Mutating a minibinder against a Tox-REase-5 domain-containing protein

A tryptophan set on a helix was the most distinctive residue of the binding site on this Tox-REase-5 domain-containing protein from Pyxidicoccus fallax. The site also held two phenylalanines, a tyrosine and many polar and charged groups. All structures, and every gain, loss or tie described here, were computed rather than measured.

Target sequence: MTSRSVGGGGGGGSAKPPTAQGPGKWVSKKPAGSAESQRYQQQVTGRPASEVYMVNDVEYDGFSPHQVLLEAKGEQYQQFFDADGIPLPWFARGEGFKGLMEQARRQSQLAERLGLPLEWHVAEAHTTLAFEQLFKQAGLKNIQVVHVPLRPKR

Starting sequence of the 77-residue binder: QDEGSETTTFRYREIEDGKVREARKTMKISKSGEDITYERFGDDDDPDELLEFEARVNREGEKFLRIFRRLWRRRHR

This is the structural model for those sequences.
């Protein structure tokens, strides 16, 4: 009796409940940036700014209970863009801009391979629009840029 | 040669945990406009730190450059 079930299993009709851990690991890292940037990272991820979510060699600021990869960009970034959301010339030529785009590209590519959503939470409205334009123009279609203001201290 | 051309340089330096981070912003201003360049010095290669540092440099640099623009405009009516 030959019964062969070749596991082509391509039906997408059944989703397993997400696990809290996901495909990566939380690791300790010395917090980056100002106190305000660290506070915004904590607001976005719900964890200390000293913890980041690593998947292979790609760093995300966090991973939500809803299986969403998270990146936080606090305040003080709107100064890099003109009124139309275009990077100012001196910023566009610099290491900061290249690093920003490289970070976005590496995160986007891995998130796409994993089939996971990627959200960039951005404190400033103008920066949100600027990032949306940049990522669209760079072909990074799977980064959802979400404007979430930094909560006031108290 | 641009008419009324003047140049100024804003220098910025931080020391944190033994790391020295330095930058310069140079502005050339003339009647034809402004041209700004940015240079960073130091060994930090963490992308988030580079971006945060550049933000701090630019915020402080704009305070300095605003004063220079105002004085330039007074001299060139």
């Amino acid at each position: 009796m030959t019964s062969r079930s070749v596991g082509g299993g391509g039906g997408g009709g059944s989703a397993k409940p997400p696990t809290a851990q996901g495909p990566g690991k939380w690791v300790s890292k010395k917090p980056a940036g100002s106190a305000e940037s660290q506070r915004y990272q904590q607001q976005v991820t719900g964890r200390p700014a000293s913890e980041v979510y690593m998947v292979n060699d790609v760093e995300y600021d966090g991973f939500s209970p809803h299986q969403v990869l998270l990146e936080a960009k606090g305040e003080q970034y709107q100064q890099f863009f003109d009124a139309d959301g275009i990077p100012l010339p001196w910023f566009a030529r610099g290491e900061g801009f290249k690093g920003l785009m490289e970070q976005a590209r590496r995160q986007s590519q891995l998130a796409e391979r994993l089939g996971l959503p990627l959200e960039w939470h951005v404190a400033e409205a103008h920066t949100t629009l600027a990032f949306e334009q940049l990522f669209k123009q760079a072909g990074l279609k799977n980064i959802q840029v979400v404007h979430v203001p930094l909560r006031p201290k108290r | 040669q641009d008419e009324g051309s003047e140049t100024t340089t804003f220098r910025y330096r931080e020391i944190e945990d033994g790391k020295v981070r330095e930058a310069r912003k140079t502005m050339k201003i003339s009647k034809s406009g402004e041209d700004i360049t940015y240079e960073r010095f130091g060994d930090d290669d963490d992308p988030d730190e580079l971006l945060e540092f550049e933000a701090r440099v630019n915020r402080e640099g704009e305070k300095f450059l605003r004063i220079f623009r105002r004085l330039w405009r007074r001299r060139h009516r």

The binder began with its helix against target Tyr77, Gln79, Phe80 and Phe91, and its strands beside target Trp90, Arg93 and Glu95. Each step mutated the baseline, meaning the best design so far, and was compared with it.

1. Predicted binding after D46N/N58H was worse than that of the baseline. Binder Asp46, in a loop, had formed a salt bridge with target Lys29. Helical Asn58 had hydrogen-bonded to target Gln79 and rested against Trp90. The variant could not be placed reliably, so removing the charge or adding the ring could have been responsible.

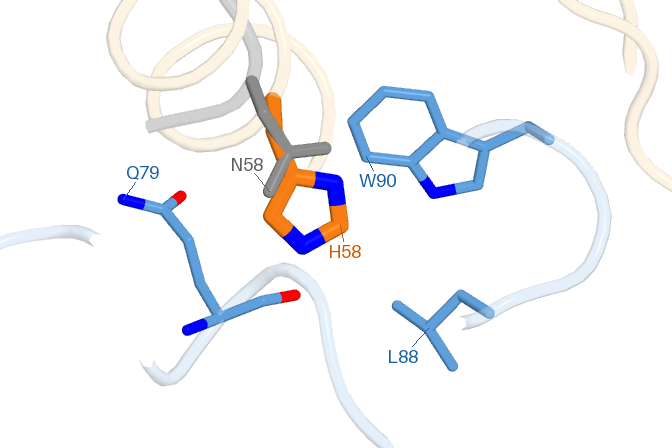
N58H beside target Gln79, Leu88 and Trp90, with the old side chain gray, the new one orange and target residues blue. Only one of the repeated predictions is pictured each time, with dashes for its possible hydrogen bonds; some don't hold up in repeat predictions, and the text doesn't count them.

2. The complex bearing I36L/E54Y was predicted to be about as tight as the baseline. On the binder's third strand, Leu36 largely gave up isoleucine's contact with target Trp90 and backbone hydrogen bond to Arg93. On the helix, Tyr54 lost Trp90 but kept Phe80, Phe91 and the bond to the Gly96 backbone, adding another to the Glu95 backbone. Gains and losses may have cancelled, and neither mutation was kept.

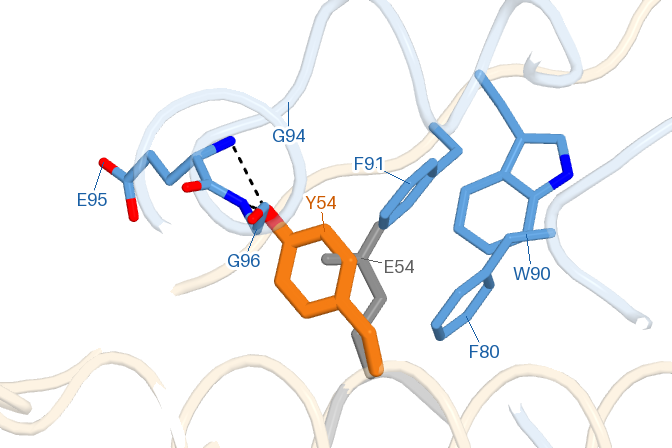
E54Y among target Phe80, Trp90, Phe91, Glu95 and Gly96.

3. With L50M/N58S, the target was expected to be held more weakly. Binder Leu50, on the helix, had only grazed target Glu95, whereas Asn58 had engaged Gln79 and Trp90. Serine may have been too short to do the same, but no dependable structure emerged to separate the two effects.

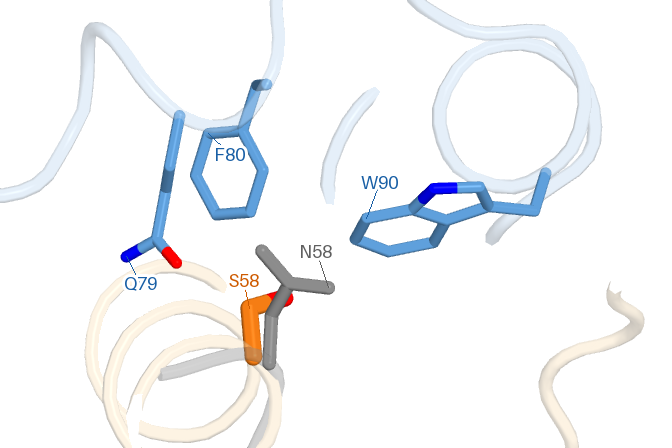
N58S near target Gln79, Phe80 and Trp90.

4. E52H/E54F was predicted to reduce affinity. Binder Glu52, on the helix, had accepted hydrogen bonds from target Ser37 and Tyr77, and Glu54 had bonded to the Gly96 backbone. Phenylalanine lacks the hydrogen-bonding tip of glutamate or tyrosine, which may have mattered, but the variant's placement was uncertain.

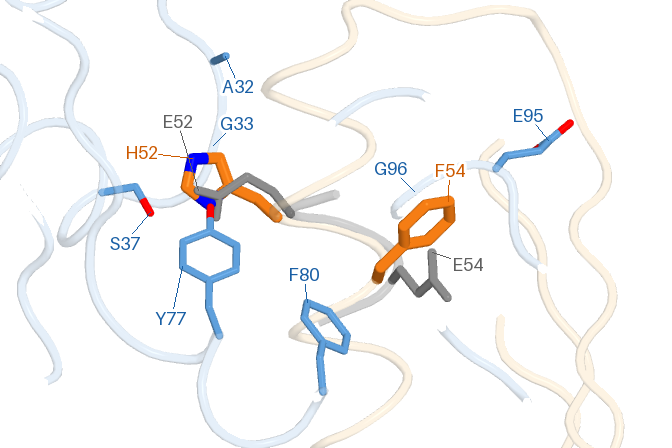
E52H/E54F near target Ser37, Tyr77, Phe80 and Gly96.

5. When D46M/E52R was applied, computed binding stayed about flat. This was surprising, since it removed the acid paired with target Lys29 and reversed the charge facing Ser37 and Tyr77. No trustworthy structure was available to explain the tie, and the baseline stood.

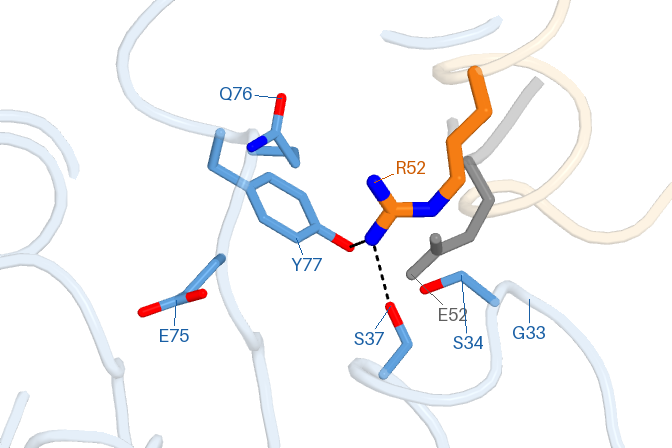
E52R near target Gly33, Ser34, Ser37 and Tyr77.

6. Modelled binding after R21Y was weaker. Binder Arg21, on the second strand, had made no lasting contact with the target, and the variant's position was unresolved. The contacts did not explain this loss.

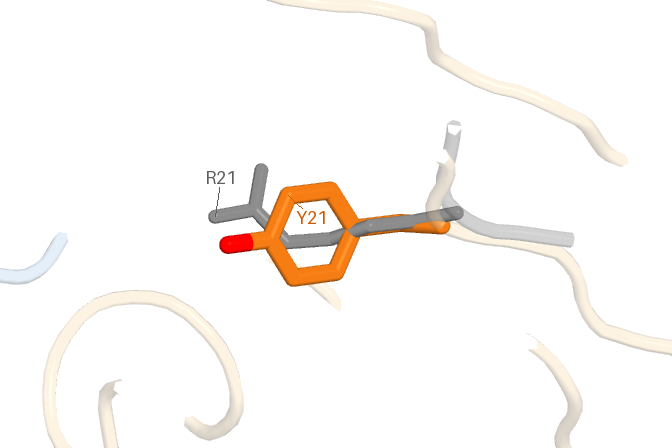
R21Y, with no target residue close enough to be drawn.

7. Predicted binding after E49Y/R59D was worse than that of the baseline. On the binder helix, Glu49 had lain against target Ala32 and bonded to the Gly33 backbone, while Arg59 had bonded to Gln76 and, through the backbone, Gln79. Aspartate could hardly replace arginine's long hydrogen-bond donor, but without a reliable structure neither mutation could be singled out.

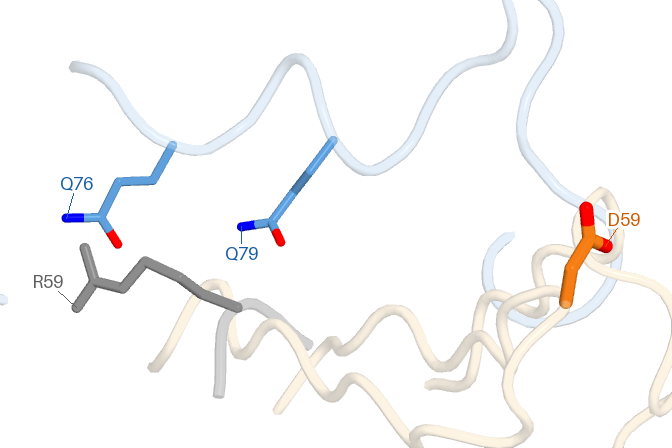
R59D near target Gln76 and Gln79.

8. The complex bearing E52D/R59F was predicted to be far tighter, and it became the baseline. Binder Asp52 kept the hydrogen bonds to target Ser37 and Tyr77 and added bonds to the side chain and backbone of Ser34. Phe59 lost the bond to Gln76 but retained the backbone bond to Gln79, while binder Glu54 left Trp90. The shorter acid plausibly fitted the cluster of hydroxyls better, although the two mutations were not tested apart.

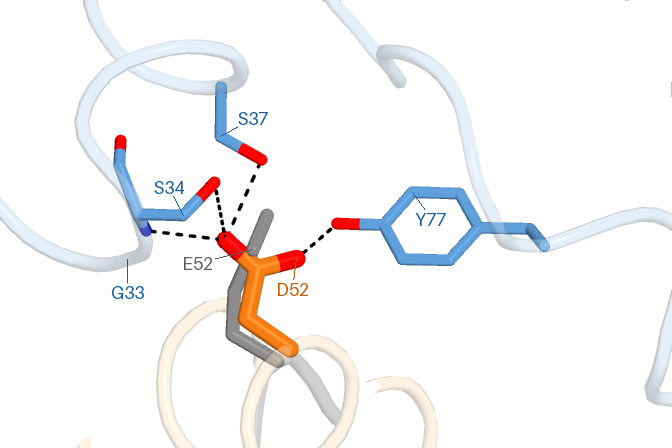
E52D among target Gly33, Ser34, Ser37 and Tyr77.

9. With D46I, the target was expected to be held far more weakly. The mutation removed the salt bridge to target Lys29 and left no convincing bound structure. Because methionine had been tolerated here alongside E52R, charge was probably not the whole explanation. Isoleucine's branching close to the backbone may also have strained the binder loop.

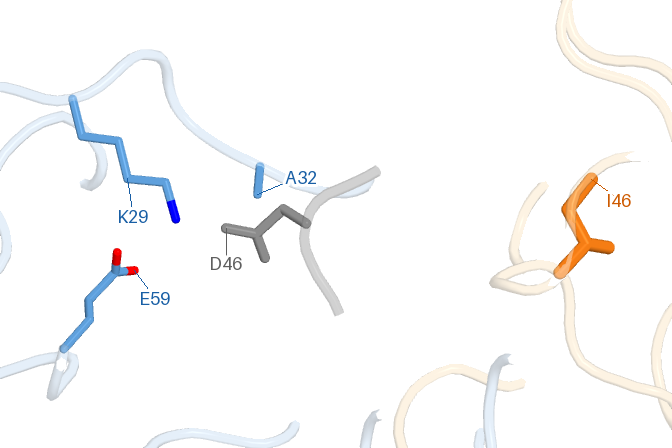
D46I near target Lys29, Ala32 and Glu59.

10. E16R was predicted to enhance affinity and was carried forward. Binder Glu16, on the first strand, had no persistent target contact, and arginine only brushed Gly33 and Ser34. Neighboring binder Asp17 lost its salt bridge to target Lys30. These contacts hardly explained the gain, though a less negative binder may have suited the site's acidic residues.

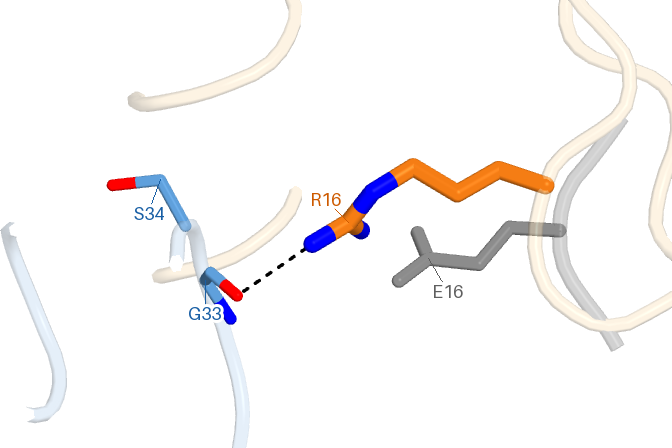
E16R near target Gly33 and Ser34.

11. When L50D/F59R was applied, computed binding fell sharply. The binder shifted, and neither new residue held a stable contact. Binder Arg40 lost its salt bridge to target Glu95, and Glu54 its bond to Gly96. Since arginine had already occupied position 59 in the starting design, repulsion between Asp50 and target Glu95 was a plausible, though unproven, cause.

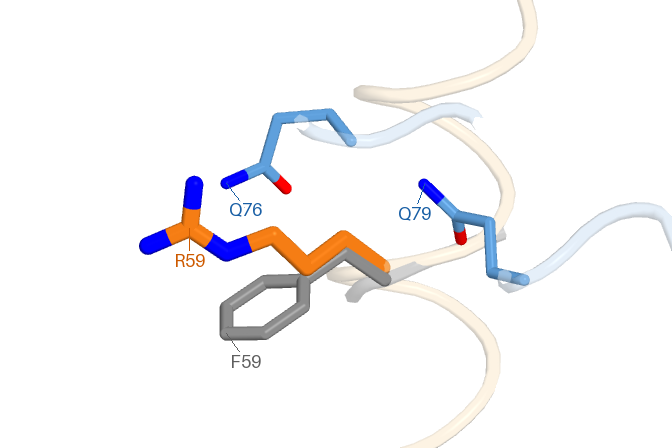
F59R near target Gln76 and Gln79.

12. Modelled binding after D17N/L50I was stronger, and both mutations entered the baseline. Binder Asn17, in a loop, gave up only a faint contact with target Lys30. Ile50 settled against target Glu95, which leucine had merely skimmed, and binder Ala55 gained contact with Tyr77. Closer packing may have helped, as may the removal of another negative charge.

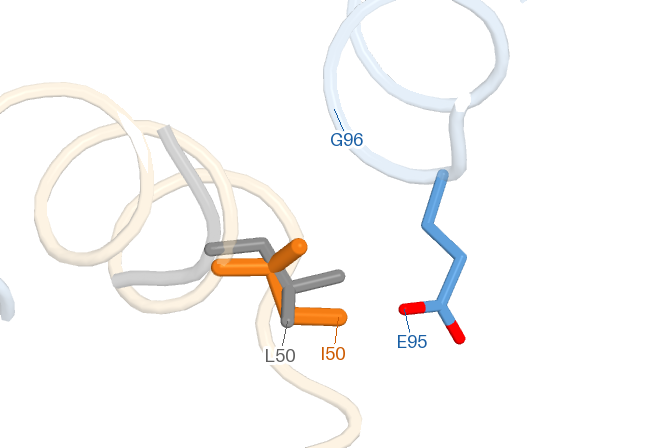
L50I beside target Glu95 and Gly96.

13. Predicted binding after I50T/L51A was far worse than that of the baseline. Binder Leu51, on the helix, had filled a pocket formed by target Tyr77, Phe80, Phe91 and Gly96, of which alanine reached only Tyr77. Thr50 drew back from Glu95, and binder Asp52 lost its bond to Tyr77. The smaller side chains probably left hydrophobic space unfilled.

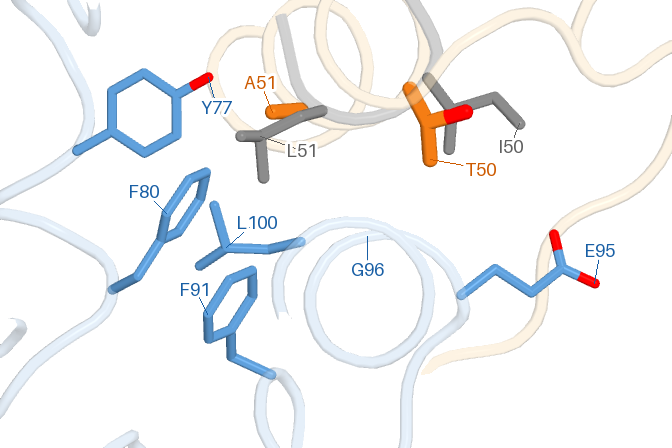
I50T/L51A among target Tyr77, Phe80, Phe91, Glu95 and Gly96.

14. The complex bearing L51W/F59H was predicted to be far looser. Binder Trp51 reached target Lys73 and Leu100 but lost Phe80 and Gly96. His59 scarcely met Gln79, and binder Ala55 parted from Tyr77 and Phe80. The bulky indole may have propped the helix away from the target, although histidine could have contributed.

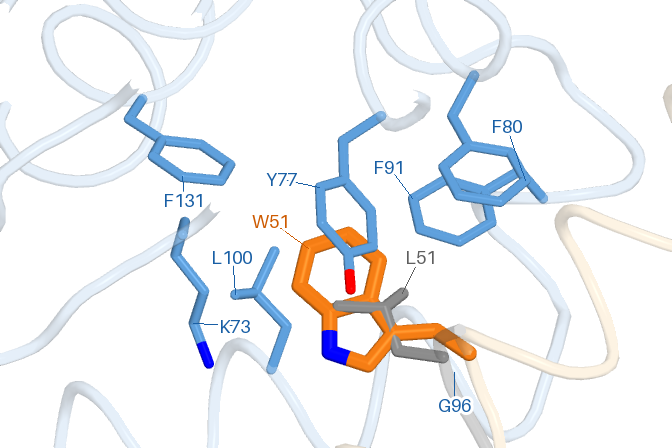
L51W among target Lys73, Tyr77, Phe80, Phe91 and Leu100.

15. With A55N, the target was expected to be held far more weakly. Binder Ala55 had nestled against target Gln76, Tyr77 and Phe80. Asparagine hydrogen-bonded to Gln79 but lost both aromatic contacts, and binder Asp52 lost its bonds to Ser37 and Tyr77. This single mutation suggested that a small side chain let the helix sit close enough for its neighbors to bond.

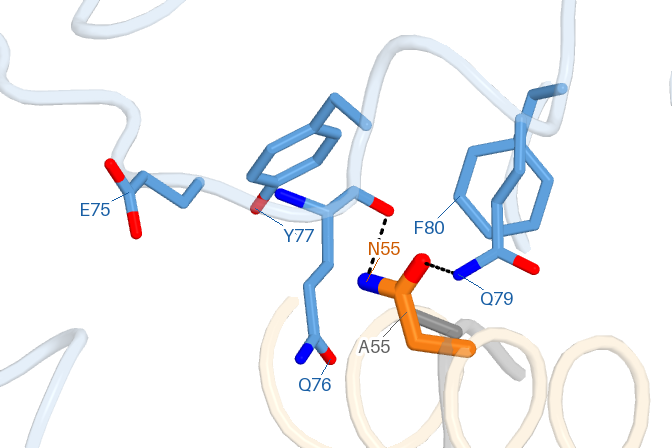
A55N beside target Gln76, Tyr77, Gln79 and Phe80.

16. R40N/L51N was predicted to reduce affinity greatly. On the binder's third strand, Asn40 lost arginine's salt bridge to target Glu95. Asn51 kept Tyr77 and Gly96 but lost Phe80 and Phe91, and binder Asp52 again lost its bonds to Ser37 and Tyr77. Though close to leucine in size, a polar amide probably suited the aromatic pocket poorly, and the missing ion pair may have added to the cost.

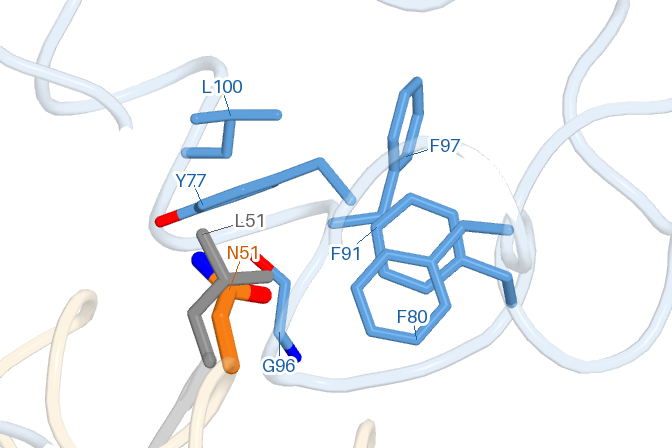
L51N among target Tyr77, Phe80, Phe91 and Gly96.

17. When K25E/N58F was applied, computed binding dropped steeply. On the binder's second strand, Glu25 traded lysine's contact with target Trp90 for a salt bridge to Arg93. Phe58 lay against Trp90 and Gly94 but lost Gln79. The binder moved, separating its Asp35 from Arg93 and its Ile36 from both Trp90 and Arg93. The new ion pair apparently did not repay these losses.

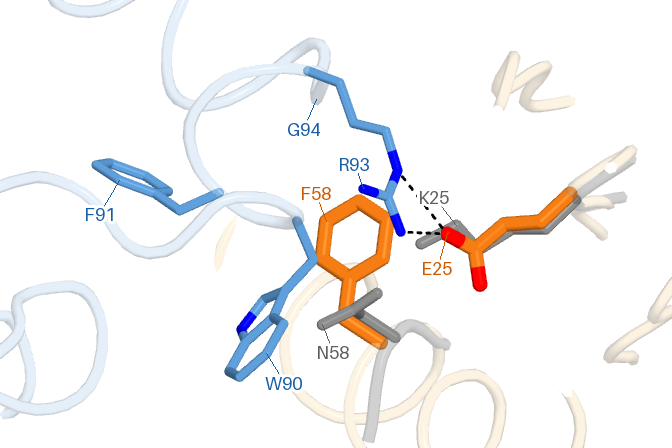
K25E/N58F near target Trp90, Phe91, Arg93 and Gly94.

18. Modelled binding after R40W/E54Q was weaker. Binder Trp40 still touched target Glu95 but could form no salt bridge. Gln54 gained contact with Trp90 and Phe91 while losing the bond to the Gly96 backbone. Binder Asp35 and Asp52 also lost their links to Arg93 and Tyr77, respectively. The added packing seemed a poor exchange for these polar interactions.

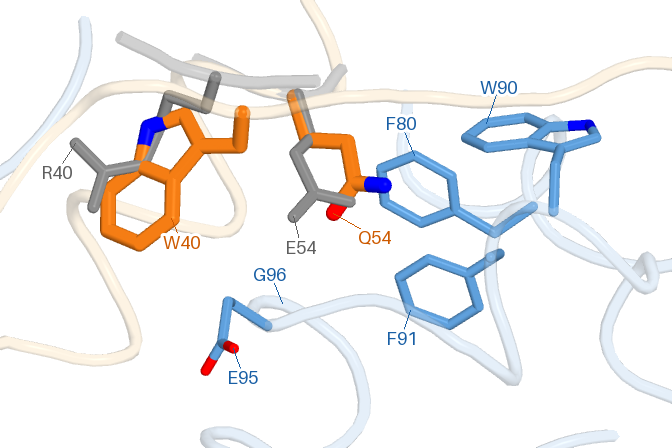
R40W/E54Q among target Phe80, Trp90, Phe91, Glu95 and Gly96.

19. Predicted binding after L51F/N58Y was far worse than that of the baseline. Rings replaced both the leucine in the target's aromatic pocket and the asparagine bonded to target Gln79. Crowding was a reasonable inference, but no reliable structure was obtained to show it.

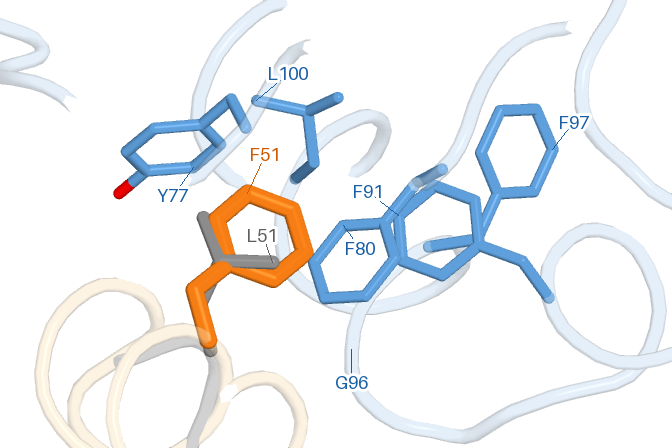
L51F among target Tyr77, Phe80, Phe91 and Leu100.

The best design was the baseline from step 12, carrying E16R/D17N/L50I/E52D/R59F. It was predicted to bind far better than the starting design, with a confidently modelled interface.

Final sequence: QDEGSETTTFRYREIRNGKVREARKTMKISKSGEDITYERFGDDDDPDEILDFEARVNFEGEKFLRIFRRLWRRRHR

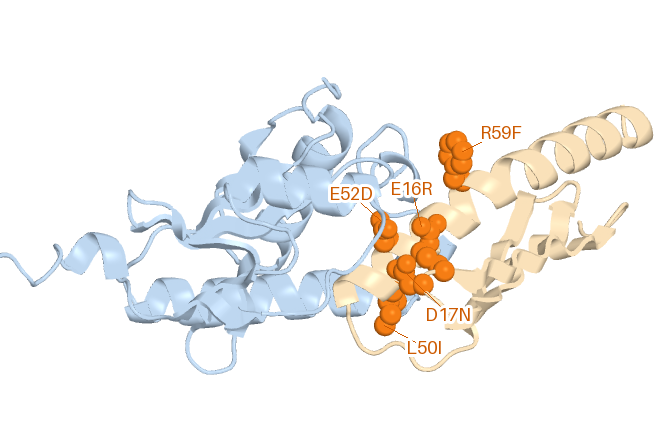
The final complex, with the target pale blue, the binder pale orange and side chains that differ from the start as orange spheres.

The predictions favored a closely seated binder helix, with leucine at 51 in the pocket of target Tyr77, Phe80 and Phe91 and a small alanine at 55. They also favored aspartate at 52 facing target Ser34, Ser37 and Tyr77, asparagine at 58 between Gln79 and Trp90, isoleucine at 50 against Glu95, and a side chain at 54 able to bond to the Gly96 backbone. Phenylalanine at 59 accompanied the largest gain, though its own share was unknown.

Around the helix, the preferred design laid binder Lys25, Ile36 and Tyr38 against target Trp90. It paired binder Asp35, Arg40, Asp46 and Asp48 with target Arg93, Glu95, Lys29 and Lys73, respectively, and placed arginine at the peripheral position 16.

The clearest things to avoid, each predicted from a single mutation, were asparagine at 55, isoleucine at 46 and tyrosine at 21. On the less certain evidence of paired mutations, the predictions also disfavored smaller, polar or aromatic residues at 51, an acid at 50, loss of the positive charge at 40, and every replacement tried for Asn58.